# Shaping a nanobody against ParE

The target was the plasmid stabilization system protein ParE from Cyclobacteriaceae, possibly a single domain of the full protein. Its binding site combined a hydrophobic patch (isoleucine, valine and leucine from strands and a loop) with a rim of acidic and aromatic side chains.

Target sequence: MDERVIWTDEAEDQFFNVLDYWKNRTQSYSYPIKIKEELDQRILFILENPLIGKESEIPGVRSLNFLKYFKIIYGIYKGQLVILNFWDMRQDPEGNPFS

Starting nanobody: QVQLVESGGGLVQAGGSLRLSCAASGSIKGVISIGWYRQAPGKQRELVAAIVLIDDLKYADSVKGRFTISRDNAKNTVYLQMNSLKPGDTAVYYCNLHKGSRGGIVTYWGQGTQVTVSS

Predicted starting complex, target first:
């Protein structure tokens, strides 16, 4: 693991829940693996370019989208990248949405 | 949706102390920051203190050394200990919470609690 990267418990849970959802939905690890690999590349890119993401109203907190539908919310704290949230914008967090 | 309930405001003499509490309930997963803003009559709402990210504490310059923000995660409650209060600290104090959601960052406000510091 890169010591410069910290996942909050909430963000880690969100990430694994998204991977589990897609594994079960597609009956394959192929898409979950792609999500993980693309996320790892984005993390490396943020570590090299810490100002790349979209600024938020909270000082020091930024967001970045990848693979069209996934968003991470993160910040830099004492030289470390803190992943605060991970989100799949296609999923309804409160259940089964109808439009 | 998140509900924020402030308590602990009141009238206090200059030099005195108050402790504000903010209890959070509802859908409180994914919290990015929680803290306190204040607004005096005729002035813009301003940040007082906040906990951002893991434990990055932010304070307005005017309150550093006098106010302390803390939290009890088991009770989902944040506190503002206000010491050495001055008449200039008179304001409505609002609890504020930011969390991640599908559309980005969502902000919630409490109803506010009045703090009045008399000379």
């Amino acid at each position: 693991m890169d010591e410069r990267v910290i996942w909050t418990d909430e963000a880690e849970d969100q990430f694994f829940n998204v991977l589990d959802y897609w594994k079960n939905r597609t009956q394959s690890y192929s898409y979950p693996i792609k999500i993980k690999e693309e996320l790892d590349q984005r993390i490396l890119f943020i570590l090299e370019n810490p100002l790349i993401g979209k600024e938020s109203e909270i000082p020091g907190v930024r967001s970045l989208n990848f693979l069209k539908y996934f968003k991470i919310i993160y910040g830099i704290y004492k030289g470390q990248l803190v992943i605060l949230n991970f989100w799949d914008m296609r999923q309804d967090p409160e259940g089964n949405p109808f439009s | 949706q998140v509900q924020l309930v402030e308590s602990g405001g009141g009238l206090v003499q200059a030099g005195g102390s108050l402790r504000l509490s903010c209890a959070a309930s509802g859908s409180i997963k994914g919290v990015i920051s929680i803290g306190w803003y204040r607004q005096a009559p005729g002035k813009q709402r301003e940040l007082v203190a906040a906990i951002v990210l893991i434990d990055d504490l932010k304070y307005a310059d005017s309150v550093k050394g006098r106010f302390t923000i803390s939290r009890d995660n088991a009770k989902n409650t944040v506190y503002l200990q206000m010491n050495s209060l001055k008449p200039g600290d008179t304001a409505v104090y609002y609890c504020n919470l930011h969390k991640g959601s599908r559309g980005g960052i969502v902000t919630y406000w409490g109803q506010g609690t009045q703090v009045t510091v008399s000379s």

Residues were numbered sequentially along each chain, not by an antibody scheme. All structures and binding outcomes here were computed, and none was measured.

In the starting model, the binder's three complementarity-determining regions (CDRs) all reached the site, with binder Ile32, Val52, His98 and Ile105 gathered around target Ile58. Each design was made from, and compared with, the best so far, called the working design.

## Design 1: p.Asp55Ser, p.Gly100Glu and p.Gly104Glu

Binder Asp55, in CDR2, had grazed target Tyr77. In CDR3, Gly100 had lightly touched target Ile73 and Asn85, and Gly104 target Lys71 and Ile73. Under the three replacements, predicted binding was worse.

No reliable pose emerged. Two carboxylates near the hydrophobic Ile73 may have been costly to bury, but no single replacement could be blamed.

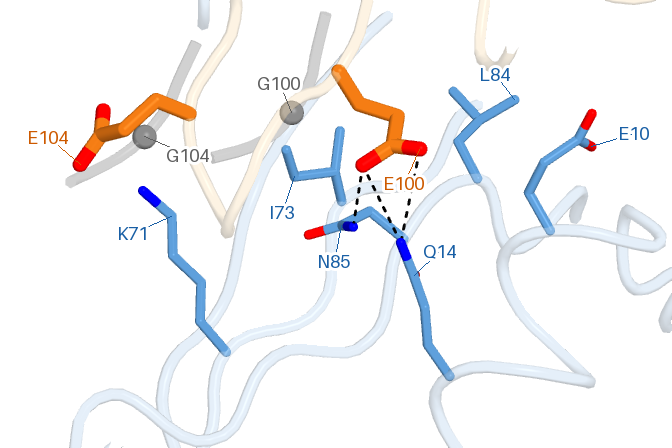
The p.Gly100Glu and p.Gly104Glu replacements near target Lys71, Ile73 and Asn85, with old side chains gray, new ones orange and target residues blue. Dashes in these pictures mark polar contacts in a single prediction; only those that persist from model to model count as bonds in the text.

## Design 2: p.Asp55Trp

Binder Asp55, with its slight contact to target Tyr77, was changed on its own. When p.Asp55Trp was introduced into the working design, predicted binding declined sharply.

The complex could not be modelled with confidence. The bulky indole may not have fitted this turn of CDR2, or the loop may have needed the aspartate.

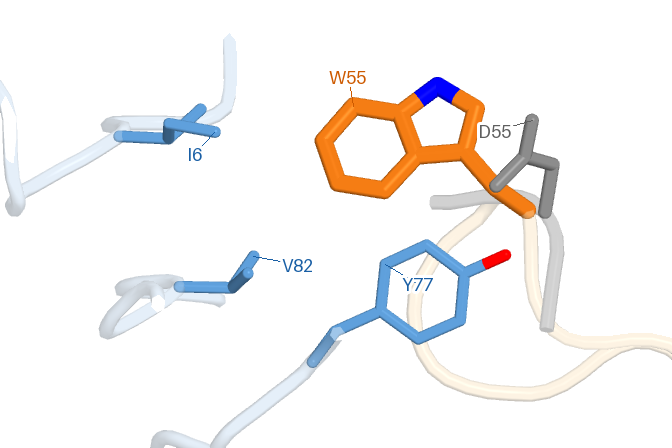
The p.Asp55Trp replacement with target Ile6, Tyr77 and Val82.

## Design 3: p.Gly30Asp

Binder Gly30, in CDR1, had only brushed target Glu10 and Asn85. Placing p.Gly30Asp in the binding region had a roughly neutral influence on predicted binding.

The pose shifted. Asp30 rested on target Thr8 and hydrogen-bonded to the backbone of Asp9 and Glu10, while binder Lys29 gained a salt bridge to Asp9. These gains were perhaps offset by Asp30 lying near the like charge of Asp9, and by binder Ile54 leaving target Ile6.

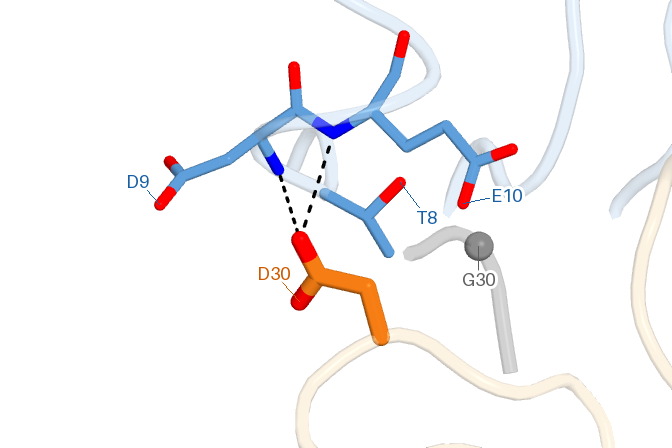
The p.Gly30Asp replacement with target Thr8, Asp9 and Glu10, the old binder superimposed on the new pose.

## Design 4: p.Gly30Asn

The same glycine, at the margin of target Glu10 and Asn85, was exchanged for a neutral amide. With p.Gly30Asn, predicted binding was essentially unaffected.

Asn30 lay against target Glu10, a modest contact that apparently added little. The starting nanobody remained the working design.

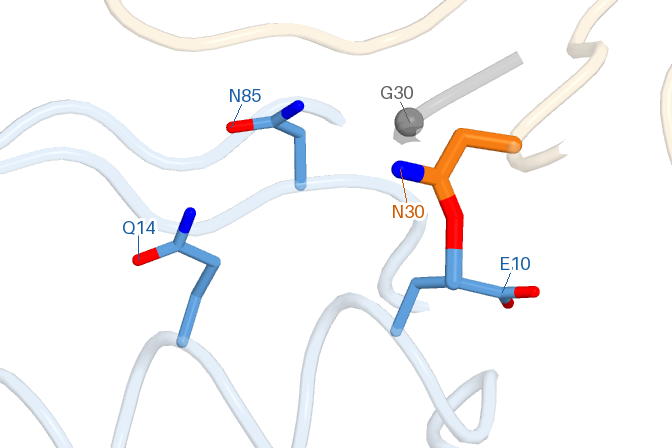
The p.Gly30Asn replacement with target Glu10, Gln14 and Asn85.

## Design 5: p.Thr107Arg

Binder Thr107, in CDR3, had hydrogen-bonded to target Glu57. Modelled in complex with the target, the p.Thr107Arg variant seemed to bind about as well as the working design.

Arg107 packed against Glu57 and formed a salt bridge with it. Exposed ion pairs compete with water, so this one may have been worth no more than the hydrogen bond it replaced.

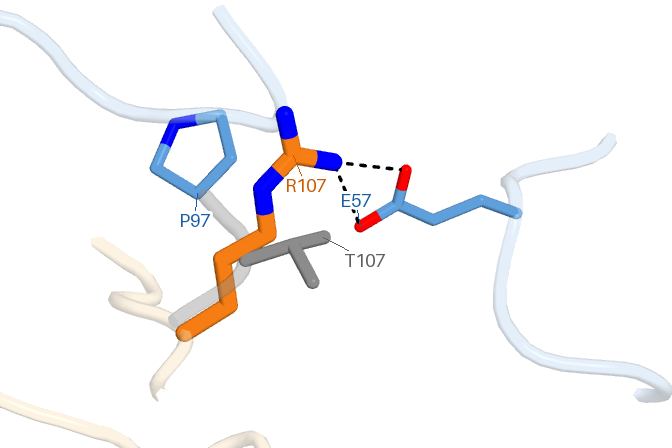
The p.Thr107Arg replacement with target Glu57 and Pro97.

## Design 6: p.Asp56Arg, p.Gly100Ala and p.Ile105Ala

Binder Asp56 had rested on target Tyr77, Gly100 had skimmed target Ile73 and Asn85, and Ile105 had packed against target Ile58. Under these replacements, predicted binding was far worse.

No dependable pose was found. Shortening Ile105 plausibly removed hydrophobic cover from Ile58, although the charge reversal at 56 or the methyl group at 100 could also have contributed.

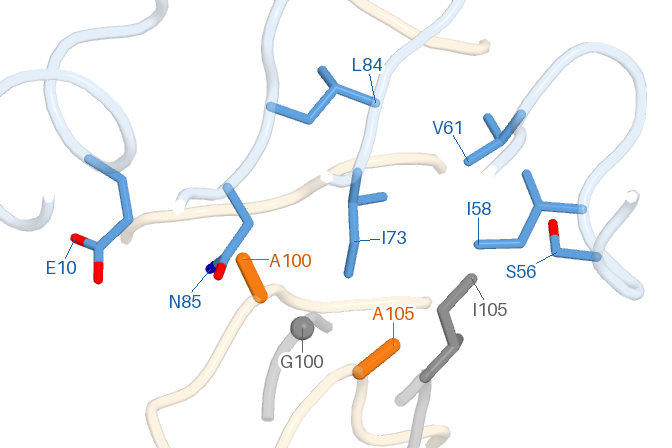
The p.Ile105Ala and p.Gly100Ala replacements with target Ile58, Ile73, Leu84 and Asn85.

## Design 7: p.Gly30Tyr

An aromatic ring was placed at binder Gly30, which had scarcely reached target Glu10 and Asn85. When p.Gly30Tyr entered the working design, predicted binding held about steady.

Tyr30 contacted target Glu10, Gln14 and Trp87, and its backbone hydrogen-bonded to Glu10. The backbone of binder Ser101 also bonded to Trp87. The contacts did not explain why this broader interface brought no benefit.

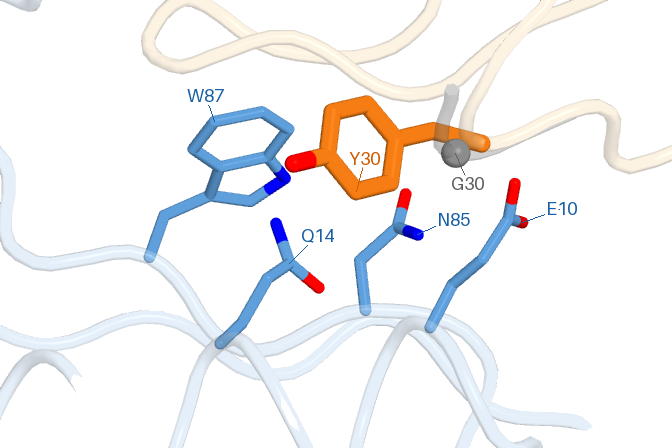
The p.Gly30Tyr replacement with target Glu10, Gln14, Asn85 and Trp87.

## Design 8: p.Gly30Lys, p.Asp55Trp and p.Arg102Thr

Binder Gly30 and Asp55 had made only glancing contacts. Arg102, in CDR3, had lain on target Trp87 and Met89 and hydrogen-bonded to the backbone of Gln91. Together, the replacements strongly disfavored predicted binding.

The pose was uncertain. Since p.Asp55Trp had caused a large decline alone, it may have sufficed here, and little could be concluded about the other two.

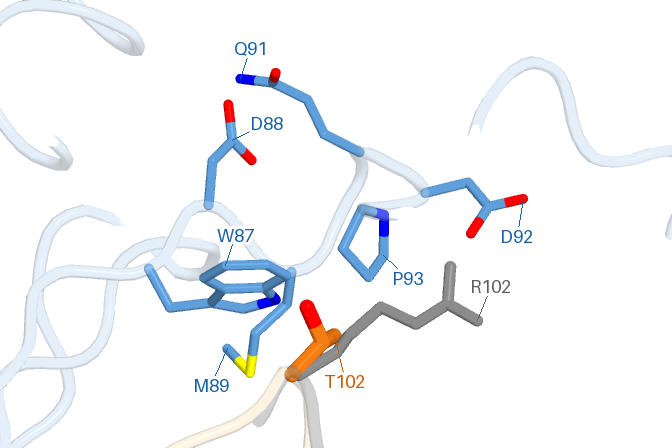
The p.Arg102Thr replacement with target Trp87, Met89 and Gln91, the variant superimposed on the earlier design's pose.

## Design 9: p.Arg102Gly

This replacement removed the side chain through which binder Arg102 had reached target Trp87, Met89 and Gln91. With p.Arg102Gly, predicted binding improved, and the variant became the working design.

Gly102 barely met Trp87, and binder Ile54 lost its packing on target Ile6 and Val82. The contacts therefore did not account for the gain. Glycine may have let CDR3 adopt a more comfortable backbone conformation.

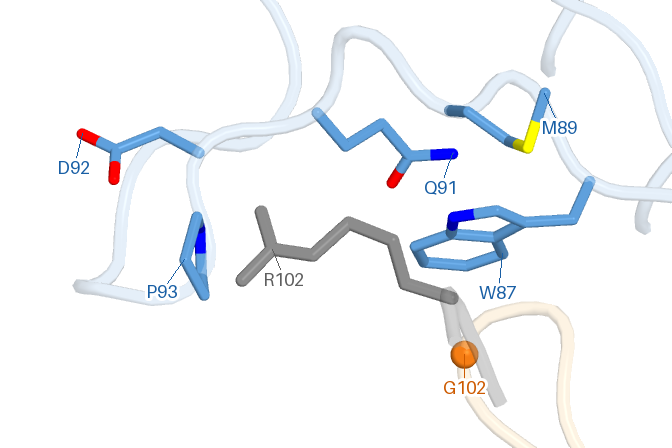
The p.Arg102Gly replacement with target Trp87, Met89 and Gln91.

## Design 10: p.Gly30Arg

In the new working design, binder Gly30 had just grazed target Glu10. The p.Gly30Arg variant, modelled with the target, appeared to be a much weaker binder.

It had no trustworthy pose. Although arginine would complement the nearby acidic residues, its long side chain may have found no suitable place with the loops arranged as they were.

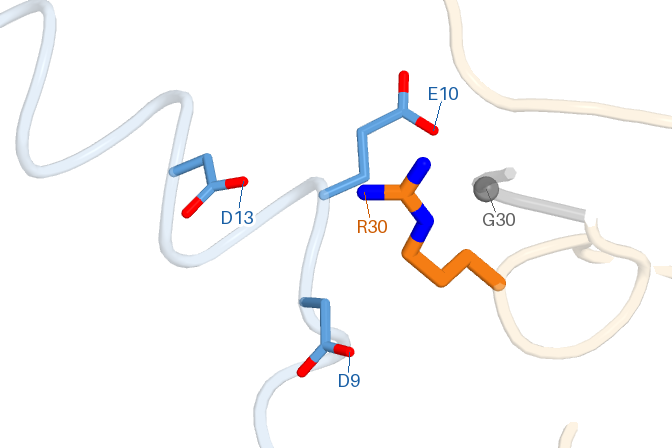
The p.Gly30Arg replacement with target Asp9, Glu10 and Asp13.

## Design 11: p.Lys29Arg, p.Asp56Tyr and p.Gly102Trp

Binder Lys29, in CDR1, had by now only a faint contact with target Glu10. Asp56 had packed against target Tyr77, and Gly102 had brushed target Trp87. Under the three replacements, predicted binding was much worse.

No convincing complex was obtained. Tryptophan may have undone the freedom that glycine gave position 102, but the individual effects could not be separated.

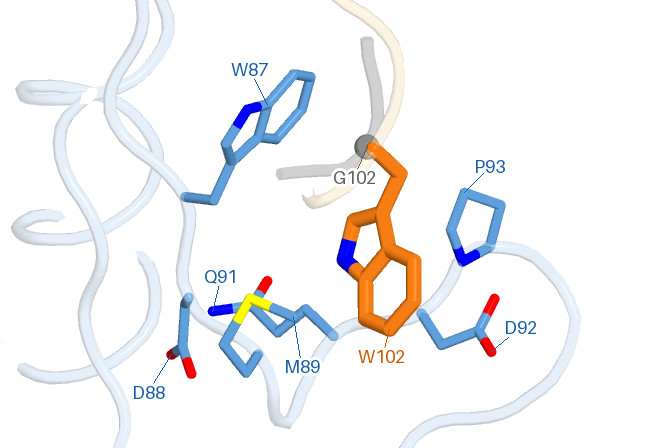
The p.Gly102Trp replacement with target Trp87, Met89 and Gln91.

## Design 12: p.Gly30Arg, p.Lys58Tyr and p.Gly100Leu

Each original binder residue had made a marginal contact: Gly30 with target Glu10, Lys58 in CDR2 with target Pro59, and Gly100 with target Asn85. When the three replacements were introduced, predicted binding improved, and all were carried into the working design.

The pose shifted. Arg30 lay along target Glu10 and hydrogen-bonded to Asn85 and the backbone of Leu84. Tyr58 packed on target Pro59, a common pairing of rings, and Leu100 covered target Ile73, Leu84 and Asn85. Binder Ser33 gained contact with target Ile58, binder Leu47 met Pro59, and the Gly102 backbone bonded to Asn85. Meanwhile, binder Ile32 left target Val61 and Leu84, and binder Leu53 left target Gly75.

Because p.Gly30Arg alone had been predicted to weaken binding greatly, its effect evidently depended on one or both companions, perhaps through the altered pose.

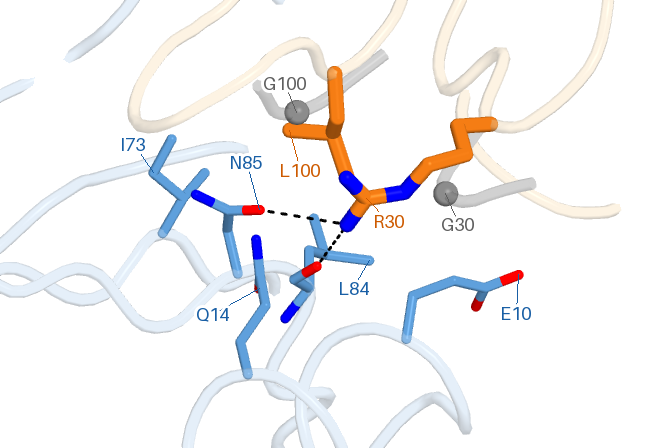
The p.Gly30Arg and p.Gly100Leu replacements with target Glu10, Ile73, Leu84 and Asn85.

## Design 13: p.Leu53Phe

Binder Leu53, in CDR2, had nestled against target Tyr77 and Leu84. At this position, p.Leu53Phe disfavored predicted binding.

Phe53 kept both contacts and added target Val61 and Gly75. Touching more residues did not ensure a better fit, and the rigid ring may have crowded a space suited to leucine.

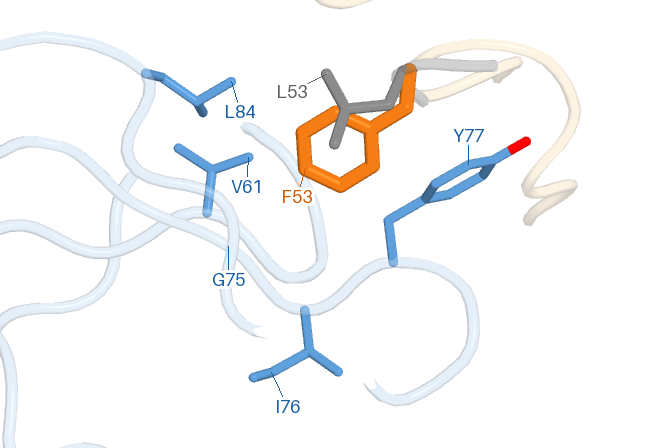
The p.Leu53Phe replacement with target Val61, Gly75, Tyr77 and Leu84.

## Design 14: p.Arg30Lys

Binder Arg30 had packed along target Glu10 while hydrogen-bonding to Asn85 and the Leu84 backbone. With p.Arg30Lys, predicted binding suffered badly.

Lys30 still touched Glu10 and formed a salt bridge to it, but both hydrogen bonds were lost. In this pose, the reach and multiple donors of the guanidinium group probably mattered more than positive charge alone.

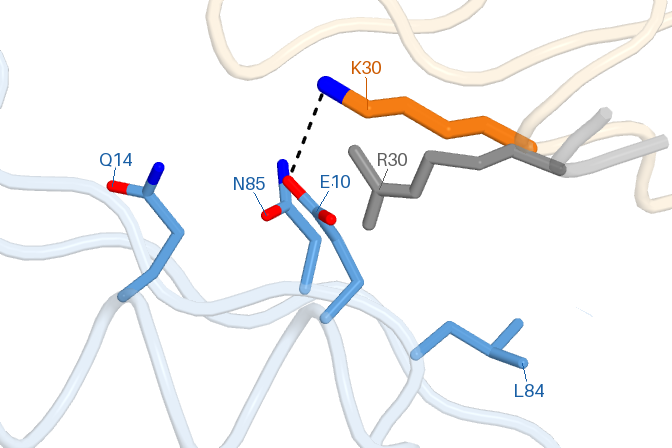
The p.Arg30Lys replacement with target Glu10, Leu84 and Asn85.

## Design 15: p.Leu100Phe

Binder Leu100 had sat against target Ile73, Leu84 and Asn85. Modelled in the complex, the p.Leu100Phe variant seemed a far weaker binder.

Its placement could not be predicted reliably. Both side chains are hydrophobic, so the likely difficulty was the greater size and flat shape of the ring.

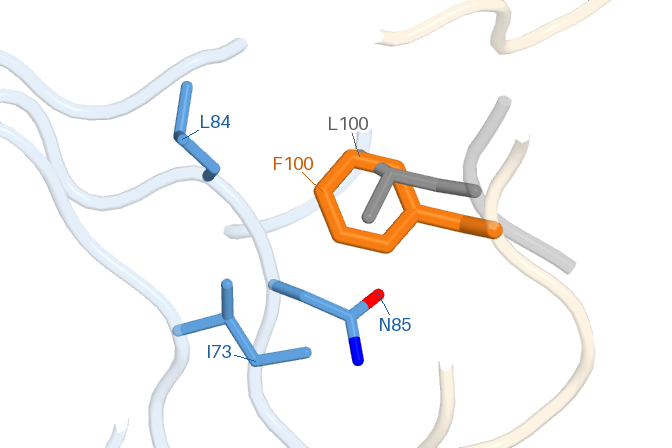
The p.Leu100Phe replacement with target Ile73, Leu84 and Asn85.

## Design 16: p.Asp56Ser

Binder Asp56, in CDR2, had pressed against target Tyr77. Under p.Asp56Ser, predicted binding was better, and this became the working design.

Ser56 hardly touched Tyr77, so new contact at this position did not explain the gain. A small neutral residue may have avoided the cost of holding a carboxylate against the ring. The arginine and tyrosine tried here earlier were both bulky, though neither was tested alone.

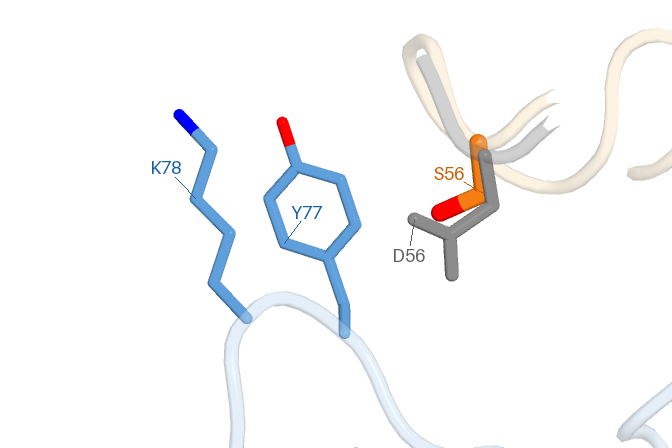
The p.Asp56Ser replacement with target Tyr77 and Lys78.

## Design 17: p.His98Tyr

Binder His98, in CDR3, had packed against target Ile58. When p.His98Tyr was introduced, predicted binding declined.

Tyr98 retained that contact and both touched and hydrogen-bonded to target Glu57. These contacts did not explain the loss, although the larger ring may have disturbed neighboring binder residues.

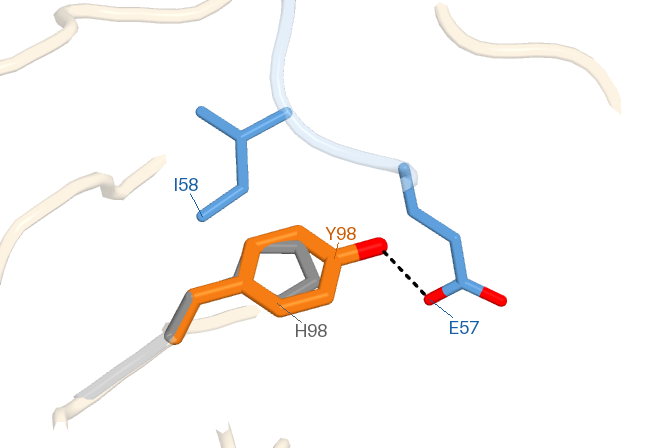
The p.His98Tyr replacement with target Glu57 and Ile58.

## What the predictions favored at this site

Design 16 was the best overall, with a confidently modelled interface and far better predicted binding than the starting nanobody. It carried p.Gly30Arg, p.Asp56Ser, p.Lys58Tyr, p.Gly100Leu and p.Arg102Gly.

Final nanobody: QVQLVESGGGLVQAGGSLRLSCAASGSIKRVISIGWYRQAPGKQRELVAAIVLIDSLYYADSVKGRFTISRDNAKNTVYLQMNSLKPGDTAVYYCNLHKLSGGGIVTYWGQGTQVTVSS

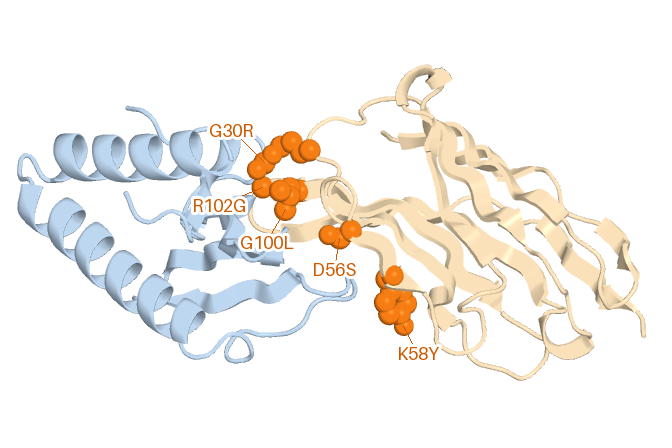
The whole final complex, with the target pale blue, the binder pale orange and side chains that differ from the start as orange spheres.

The predictions favored close hydrophobic packing by side chains of moderate size. Target Ile58 was surrounded by binder Ile32, Ser33, Val52, His98 and Ile105, while target Pro59 met binder Tyr58 and framework Leu47. Binder Leu53 covered target Tyr77 and Leu84, and binder Leu100 covered target Ile73, Leu84 and Asn85. Leucine was preferred to phenylalanine at both positions, as was histidine to tyrosine at 98.

Around this core, the models favored well-placed hydrogen bonds. Binder Arg30 bonded to target Asn85, but was an asset only in the design series carrying Tyr58 and Leu100. Binder Asp55 bonded to target Tyr77, and the backbones of binder Gly102 and Gly103 bonded to target Asn85 and Lys71, respectively. Small residues were preferred at binder positions 56 (serine) and 102 (glycine).

The predictions argued against tryptophan at binder position 55, lysine in place of Arg30, and larger rings at 53, 98 and 100. They also gave no reason to pursue salt bridges to the target's acidic rim for their own sake, since no design that gained one was predicted to bind better.